# Building a Binder Against Ribokinase: A Walk Along the Interface

The most distinctive residue of this site is a tryptophan on the target's surface, set in a helix crowded with positive charge. Beside it runs an exposed, greasy strand, and beyond that a second helix offers a lysine, a glutamine and small alanines. The target is ribokinase from Gammaproteobacteria, the enzyme that phosphorylates ribose; the chain used here may be one domain of it.

Everything below about structure and binding comes from computation; nobody has measured it at the bench.

Target sequence: MQNAGSLVVLGSINADHILNLQSFPTPGETVTGNHYQVAFGGKGANQAVAAGRSGANIAFIACTGDDSIGESVRQQLATDNIDITPVSVIKGESTGVALIFVNGEGENVIGIHAGANAALSRRWWKRNVSVLPTRQHY

Starting binder, 81 residues: SERVLTGAEARQYIDEKLARYAAANPDLPPPVAVLEGPETDEKRGTARGTFSIIRYNPATERIEILEEFELLYEDPASLFR

Backbone model:
């Protein structure tokens, strides 16, 4: 790989549920939005996708749930030239979720449920040494 | 006060550390850099990344953390180019 060094990404995976609306609801209020989409997000995933689409071979260390959203995210990452072998599927957990409201001025309010991301820690690689890329990057 | 690197400068900084650690212990598996996460500032087009240089030690069967550091860099996608 011409651009490869031994650099991997560790971080979160979220399903971002984005609702566009004119103004944010206040407590007890129901506000009807005018556009809704689900996008795959998370700081780790966004960085990994950017790298994979730029032609880098990159490995991504992350966690998803065993839900259908987690399956879809893993499939999408694989199509973006990302090594998803280090993505752990956490049984009994949901994939991380961000609920995002965007108002007419472009401001946002975000609520997050960590879900399977909570299983991700700085120290997980101590238990998962075999998933580290050593051959392709050096 | 903290200097913002280009993505290319940040990558070179990481690669020089990787090369130094590899040369210091050539019989061990080569080290790997791990980027945790990074915190992005979309208005400025910058990212603050936490990096760990790690290496598998076959004698102990453990990953060693050789160094941890932060970089502030622009054009985050270029870090991987």
């Amino acid at each position: 790989m011409q651009n490869a060094g031994s650099l991997v990404v560790l971080g979160s995976i979220n399903a971002d549920h984005i609702l566009n609306l004119q103004s944010f609801p206040t407590p007890g209020e129901t506000v009807t939005g005018n556009h809704y989409q689900v996008a795959f997000g998370g700081k780790g995933a966004n960085q990994a996708v950017a790298a994979g689409r730029s032609g880098a071979n990159i490995a991504f260390i992350a966690c998803t749930g065993d839900d259908s959203i987690g399956e879809s995210v893993r499939q999408q990452l694989a199509t973006d030239n990302i090594d998803i072998t280090p993505v752990s599927v956490i049984k009994g957990e949901s994939t991380g979720v961000a609920l995002i409201f965007v108002n007419g001025e472009g401001e946002n309010v975000i609520g997050i449920h960590a879900g399977a991301n909570a299983a991700l820690s700085r120290r997980w690689w101590k238990r998962n040494v075999s998933v580290l890329p050593t051959r392709q990057h050096y | 006060s903290e200097r913002v690197l280009t993505g290319a400068e940040a990558r070179q900084y990481i690669d020089e550390k990787l090369a130094r650690y590899a040369a210091a212990n050539p019989d061990l598996p080569p080290p790997v850099a791990v980027l945790e996460g990074p915190e992005t500032d979309e208005k400025r087009g910058t990212a603050r990344g936490t990096f760990s240089i790690i290496r598998y030690n076959p004698a102990t069967e453990r990953i060693e953390i050789l160094e941890e550091f932060e970089l502030l860099y622009e054009d985050p996608a270029s870090l991987f180019r």

## The site and the starting binder

The tryptophan is W125, with R122, K126 and R127 as its charged neighbours. The greasy strand is L7 to L10, and the second helix carries K43, Q47 and A51. In the starting model, the binder's strand 1 (V32 to E36) pairs with the target's strand through backbone hydrogen bonds. The binder's F80, on helix 2, sits among L7, V9, Q47, A51 and I58, while its I54 and I65 lie against W125. Each design below changes the best version so far, called the current lead.

## Strand 4 beside the charged helix

The first design makes one change, I63N. I63 sits on the binder's strand 4, its side chain resting against the target's V129. After I63N, the binder is predicted to show a gain in affinity over the current lead, so it becomes the new lead. N63's side chain now hydrogen-bonds to the backbone of K126 and V129, and its own backbone pairs with R127. Probably a polar amide suits this spot because it can satisfy backbone groups that isoleucine cannot.

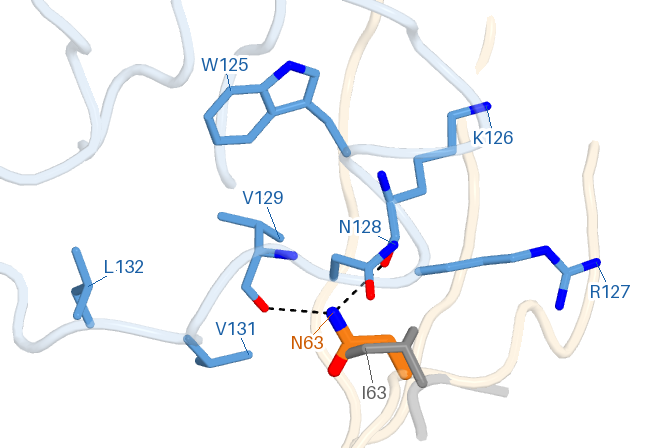
I63N in close-up, with the old side chain gray, the new one orange and target residues including K126, R127 and V129 in blue. Throughout, dashed lines are the polar contacts of just the one model drawn; a bond that most other predictions lack is treated as absent in the text.

## Helix 1 and the pairing strand

The next design combines L18Y, A33M, E36A and G37S. In the lead, L18 on helix 1 touches the target's G5, A33 pairs with S6 and V8 and meets L7, E36 forms a salt bridge with K126, and G37 lies lightly near L10, K43 and G44. Binding to the target, given these four changes, is predicted to drop, and the lead stands. Y18 moves to S6, M33 keeps its contacts, and S37 gains hydrogen bonds to L10's backbone, but A36 has no charge to offer and the E39–K43 salt bridge disappears. Lost charge pairing is a plausible cause, though the four changes can't be separated.

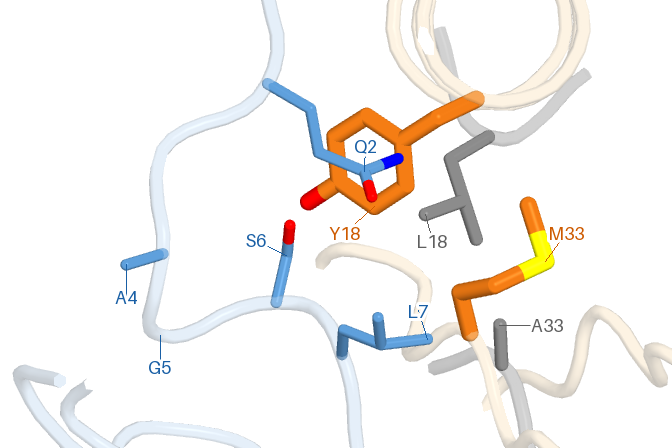
A33M and L18Y beside the target's G5, S6 and L7.

Another group follows: L18A, L35N, E39K and I65T. L35 bonds through its backbone to V8 and L10 while its side chain touches Q47; E39 forms a salt bridge with K43; I65 lies against R123 and K126. Honestly, this combination looks like a step backward in the predictions, and it is set aside. N35 keeps the backbone bonds but loses Q47, A18 and K39 touch nothing lasting, and T65 hydrogen-bonds to K126. E39K places positive charge near a lysine, which may contribute to the loss.

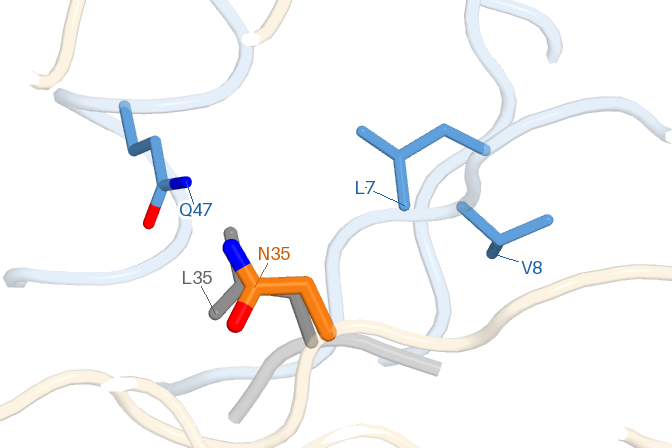
L35N beside the target's L7, V8 and Q47.

## The turn after strand 1, and strand 3

P38W changes a loop residue that rests on the target's Q47. Carrying P38W, the complex appears about as stable as the current lead in the model, so the lead is kept. W38 spreads over V9, K43, G44 and Q47, and its backbone hydrogen-bonds to K43, while E39 loses its salt bridge with that lysine. The broader contact and the lost charge pair may roughly cancel.

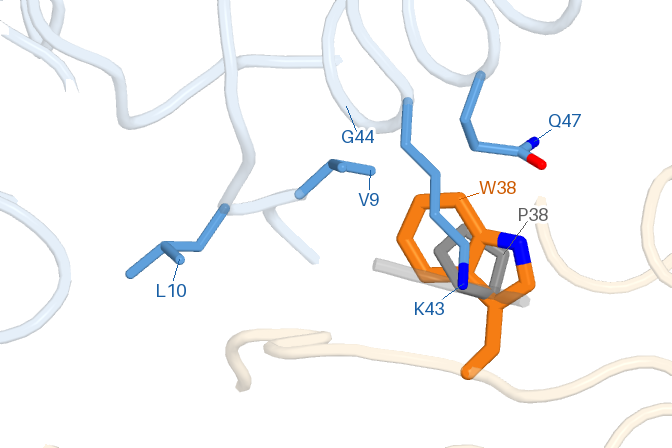
P38W over the target's V9, K43, G44 and Q47.

Y56F removes a hydroxyl from strand 3, at a position with no lasting contact to the target. After Y56F, the binder is expected to show parity in affinity with the lead, which stays in place. F56 has no target contact either, so a neutral result is unsurprising.

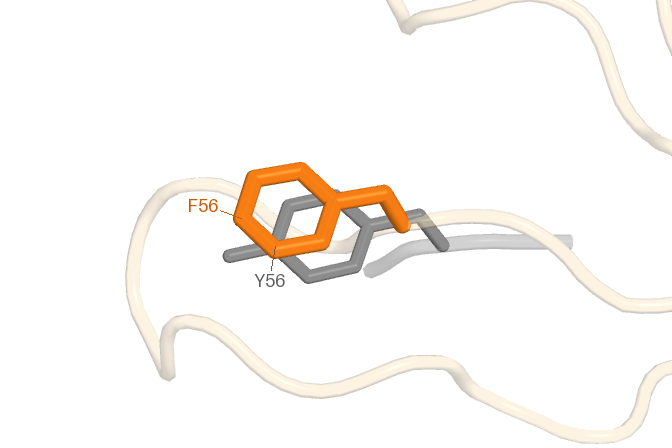
Y56F on strand 3, with no target residue close enough to draw.

## Helix 1 again

L18M returns to the helix residue that touches G5. Binding, given L18M, is predicted to stay level, and the change is not carried forward. M18 still meets G5, although N63 loses its side-chain contact with K126. One flexible, nonpolar side chain has replaced another of similar size, which probably explains the small effect.

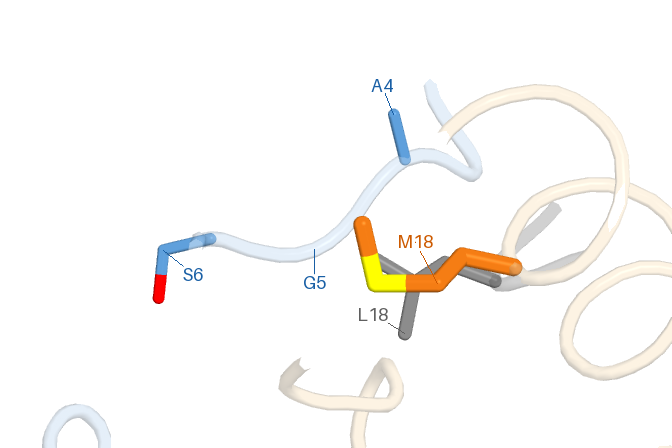
L18M beside the target's A4, G5 and S6.

D15S changes a helix 1 residue that has no lasting target contact. Honestly, the D15S mutant looks like a step backward in the predictions, so D15 stays. S15 touches nothing either. Elsewhere, V34 gains I61 and E36 gains L10, while E39 loses its salt bridge with K43. That bridge also vanished with P38W at no clear cost, so the contacts don't explain this result.

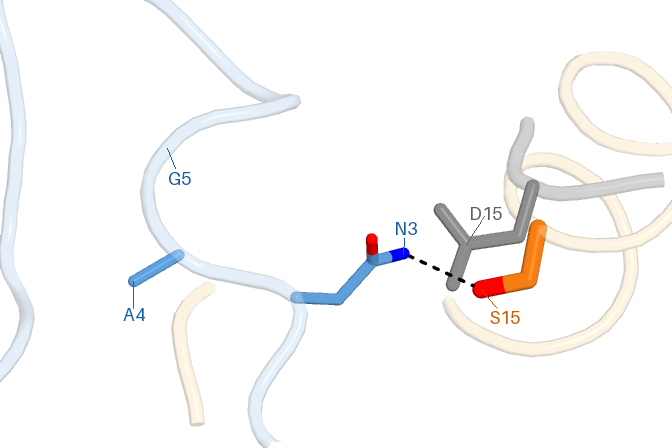
D15S near the target's N3, A4 and G5.

R11M, D15S, A19M and F51R come together next. R11 lies lightly near A4, G5 and L7, A19 grazes Q2, and F51 rests on L7; D15 again has no lasting contact. Carrying these changes, the complex appears less stable than the lead in the model, and the lead is retained. The binder shifts on the target: M11 reaches L7, R51 hydrogen-bonds to Q47, and N63 and I65 lose their contacts with K126. D15S was unfavorable alone and may account for part of this; the other three can't be untangled.

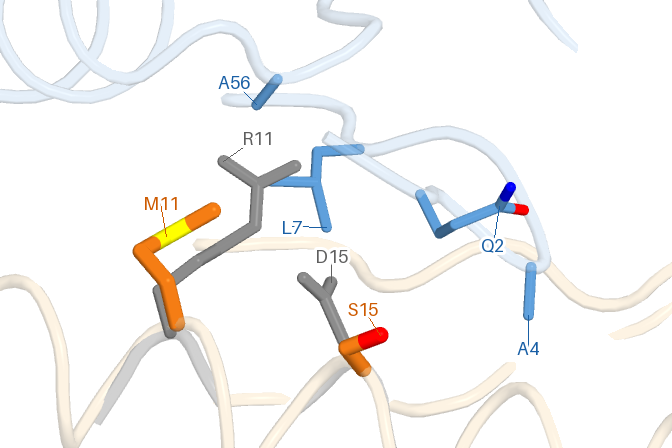
R11M and D15S near the target's Q2, A4, L7 and A56, with the old binder laid onto the new pose.

## The acid beside K43, and position 35

E39Y replaces the acid that forms a salt bridge with K43. After E39Y, the binder is predicted to show parity in affinity with the current lead, which doesn't change. Y39 lies against the same lysine. An aromatic ring can sit favorably beside a positive charge, which may make up for the lost salt bridge.

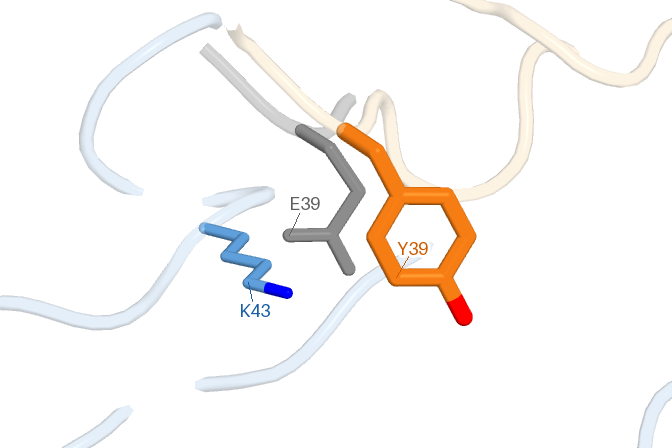
E39Y beside the target's K43.

L35V trims a strand 1 side chain that touches Q47, at a position whose backbone bonds to V8 and L10. Binding, given L35V, is predicted to stay level, so L35 remains. V35 keeps the backbone bonds and swaps Q47 for L7 and V9. It is still nonpolar, a reasonable match for a greasy strand.

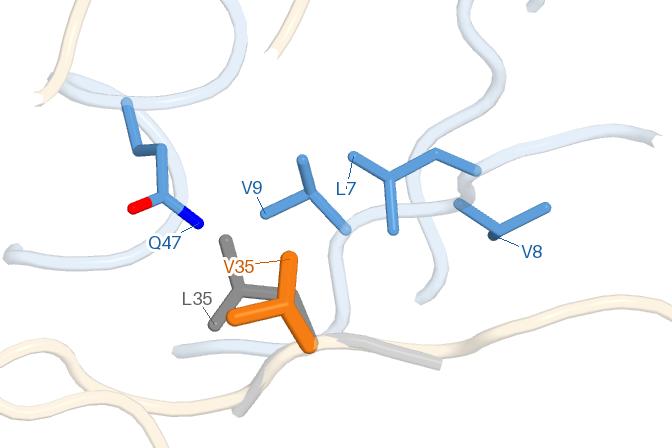
L35V beside the target's L7, V8, V9 and Q47.

## Helix 2 and the K126 corner

A77N changes a helix 2 residue that only grazes the target's S54. Honestly, the A77N mutant looks like a wash in the predictions, and the lead carries on. N77 touches A50 instead, a small exchange of one minor contact for another.

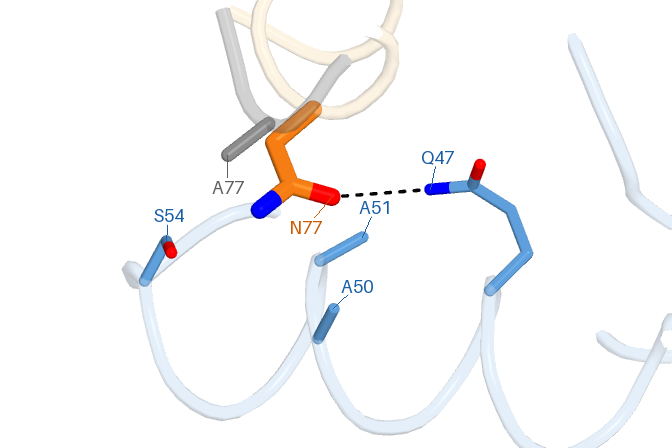
A77N near the target's Q47, A50, A51 and S54.

S52A removes a strand 3 hydroxyl that hydrogen-bonds to K126. Carrying S52A, the complex appears as stable as the lead in the model, and S52 stays. A52 comes only lightly near W125, and N63 also loses its hydrogen bond to K126's backbone. Perhaps these polar contacts with K126 each contribute little.

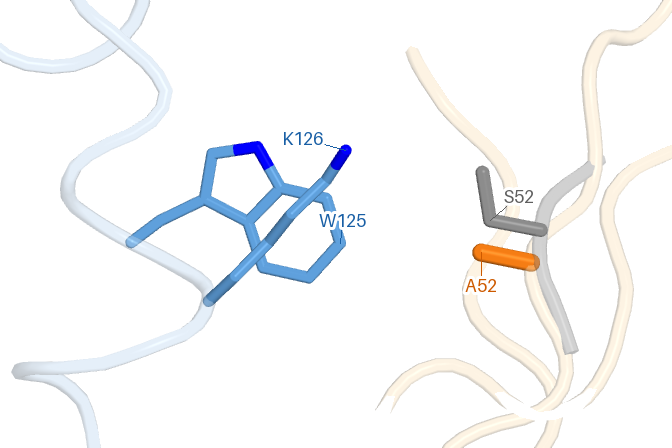
S52A beside the target's W125 and K126.

R62I, N63A, E68A and L79K are made together. R62 lies near R127 and N128, N63 holds the backbone bonds described earlier, E68 forms salt bridges with R123 and K126, and L79 on helix 2 rests against L7. After these changes, the binder is predicted to show a large loss in affinity, and none is kept. The model can't place this binder reliably, so there are no new contacts to read. Losing an acid and a polar anchor while putting charge near a leucine could all hurt, in unknown shares.

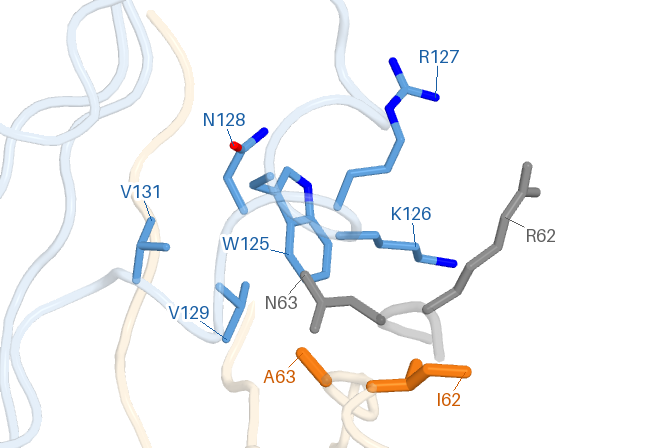
N63A and R62I beside target residues including K126, R127 and V129.

R62K swaps one positive side chain for another near R127 and N128. Binding, given R62K, is predicted to stay level, so R62 is retained. K62 makes the same light contacts, while R11 gains a hydrogen bond to N3's backbone and I54 meets V131. The unchanged charge fits the flat result.

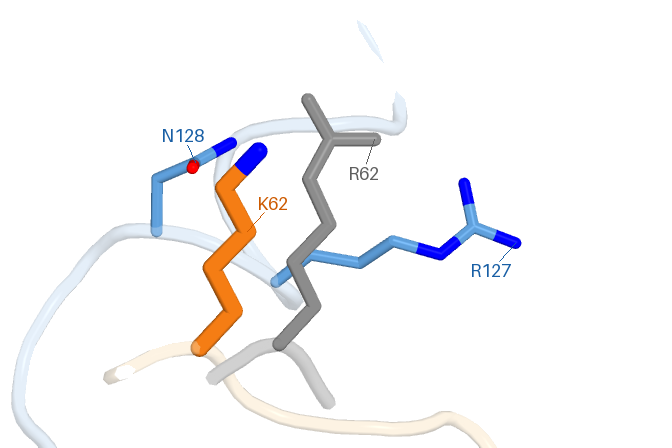
R62K near the target's R127 and N128.

## The greasy pocket and the central strand

R11W, L35Y, P76L and F80H reach into the heart of the site. R11 and P76 touch the target lightly, L35 meets Q47, and F80 fills the space among L7, V9, Q47, A51 and I58. Honestly, this combination looks like a large step backward in the predictions, and the lead stays. The binder shifts; Y35 touches L7, V9 and Q47, but W11, L76 and H80 make no lasting contact. Swapping a greasy ring for a more polar one in a nonpolar pocket is a likely contributor, though not an isolated one.

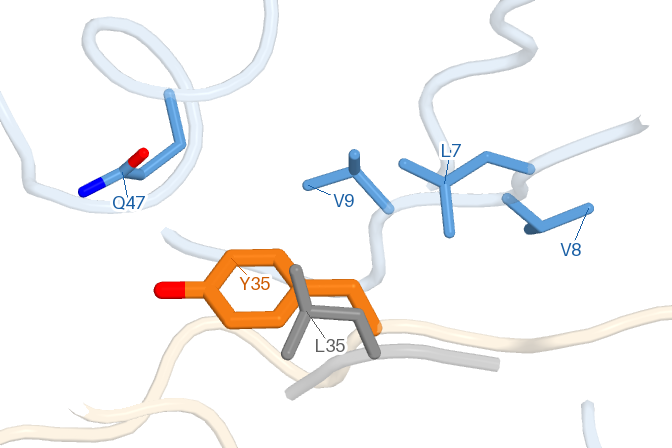
L35Y beside the target's L7, V8, V9 and Q47.

A33Q, L35I, G37R and E68V follow. A33 and L35 belong to the pairing strand, G37 lies near K43, and E68 forms its salt bridges with R123 and K126. Carrying these changes, the complex appears far less stable than the lead in the model, and they are dropped. Again no reliable placement emerges. G37R brings positive charge toward K43 while E68V removes an acid, so charge may be part of the problem.

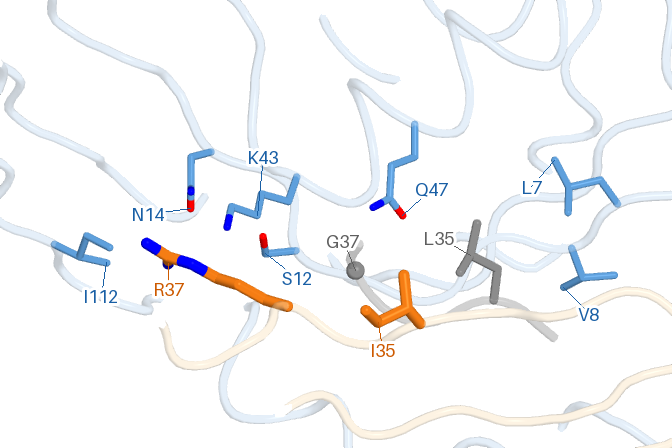
L35I and G37R near target residues including L7, V8, K43 and Q47.

## Strand 3 facing the tryptophan

T50R, F51A, I54V and Y56F all fall on strand 3. T50 and Y56 have no lasting target contact, F51 rests on L7, and I54 lies lightly near K126 and V129. After these changes, the binder is predicted to show a large gain in affinity, and it becomes the current lead. V54 now lies against W125, P30 and V32 reach P133, and F80 adds A56. Yet A51 and F56 touch nothing, and R50 sits near the like-charged R122. Y56F was neutral alone, and the contacts don't plainly explain so large a gain.

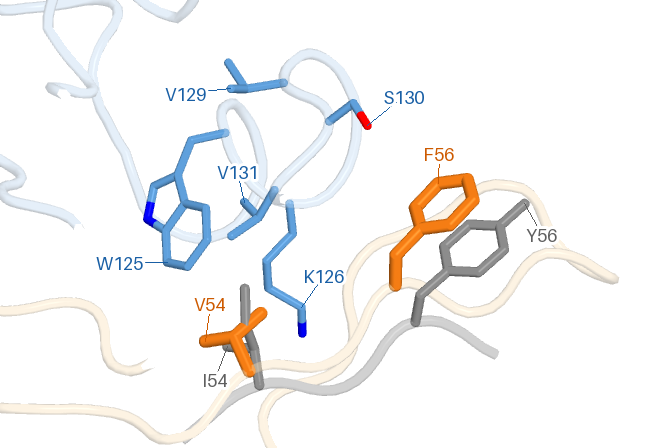
I54V and Y56F facing the target's W125, K126, V129, S130 and V131.

E36D, E39L, V54Y and F80I are tried on this new lead. E36 lies lightly near L10 and Q47, E39 pairs with K43, V54 meets W125, and F80 fills its pocket. Binding, given these changes, is predicted to drop sharply, so the lead holds. D36 forms a salt bridge with R122 and Y54 still meets W125, but L39 has no lasting contact, I80 only grazes N46, and the binder shifts. The emptied pocket is a likely contributor.

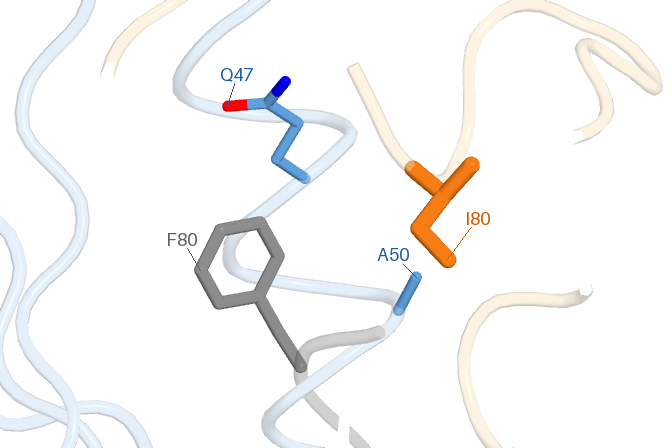
F80I near the target's Q47 and A50, with the old binder laid onto the new pose.

E16D, N25D, V54I and F56H come next. Only V54 touches the target, against W125. Honestly, this combination looks like a wash in the predictions, and the lead is unchanged. I54 meets both W125 and L132, the other three still touch nothing, and P30 and V32 lose P133. Valine and isoleucine are both compact and nonpolar, so either may suit this spot.

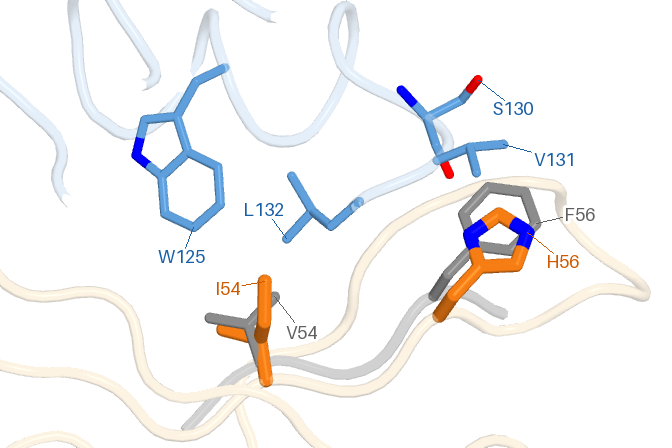
V54I and F56H near the target's W125, S130, V131 and L132.

The overall best is therefore the design carrying I63N, T50R, F51A, I54V and Y56F, predicted to bind far better than the starting binder.

Best design: SERVLTGAEARQYIDEKLARYAAANPDLPPPVAVLEGPETDEKRGTARGRASIVRFNPATERNEILEEFELLYEDPASLFR

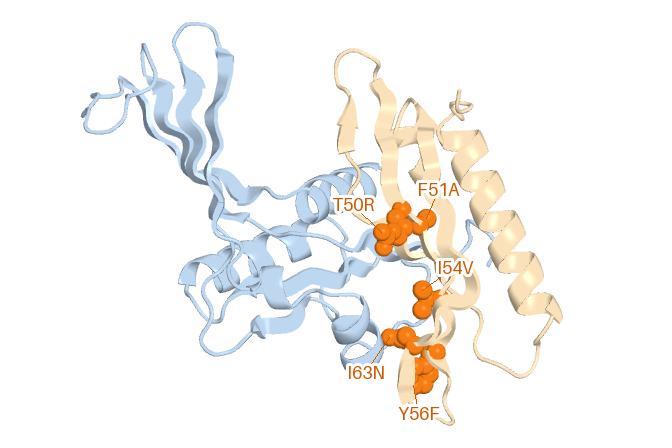
The whole complex, target pale blue and binder pale orange, with side chains that differ from the start as orange spheres.

## What this target wants from a binder

The predictions favor a binder strand whose backbone pairs with S6, V8 and L10, carrying nonpolar side chains at 32, 34 and 35. Leucine and valine look interchangeable at 35. They also favor a large greasy ring at 80: both groups that replaced F80 fell far, though neither isolates it.

Asparagine at 63 has the clearest support, since I63N was tested alone. Near W125, position 54 accepts valine or isoleucine. That near-equality suggests I54V is not the main source of the large gain; T50R and F51A remain candidates, unproven.

Around R122, R123 and K126, acids at 36 and 68 are sensible to keep. Both groups that removed E68 lost heavily, again with other changes present. Beside K43, an acid or a tyrosine at 39 seems acceptable, while lysine or leucine appeared only in losing groups. D15 is worth keeping too, for reasons the contacts don't reveal.

What to avoid, on this evidence, is emptying the F80 pocket, stripping acids from the positively charged side, or changing several core positions at once.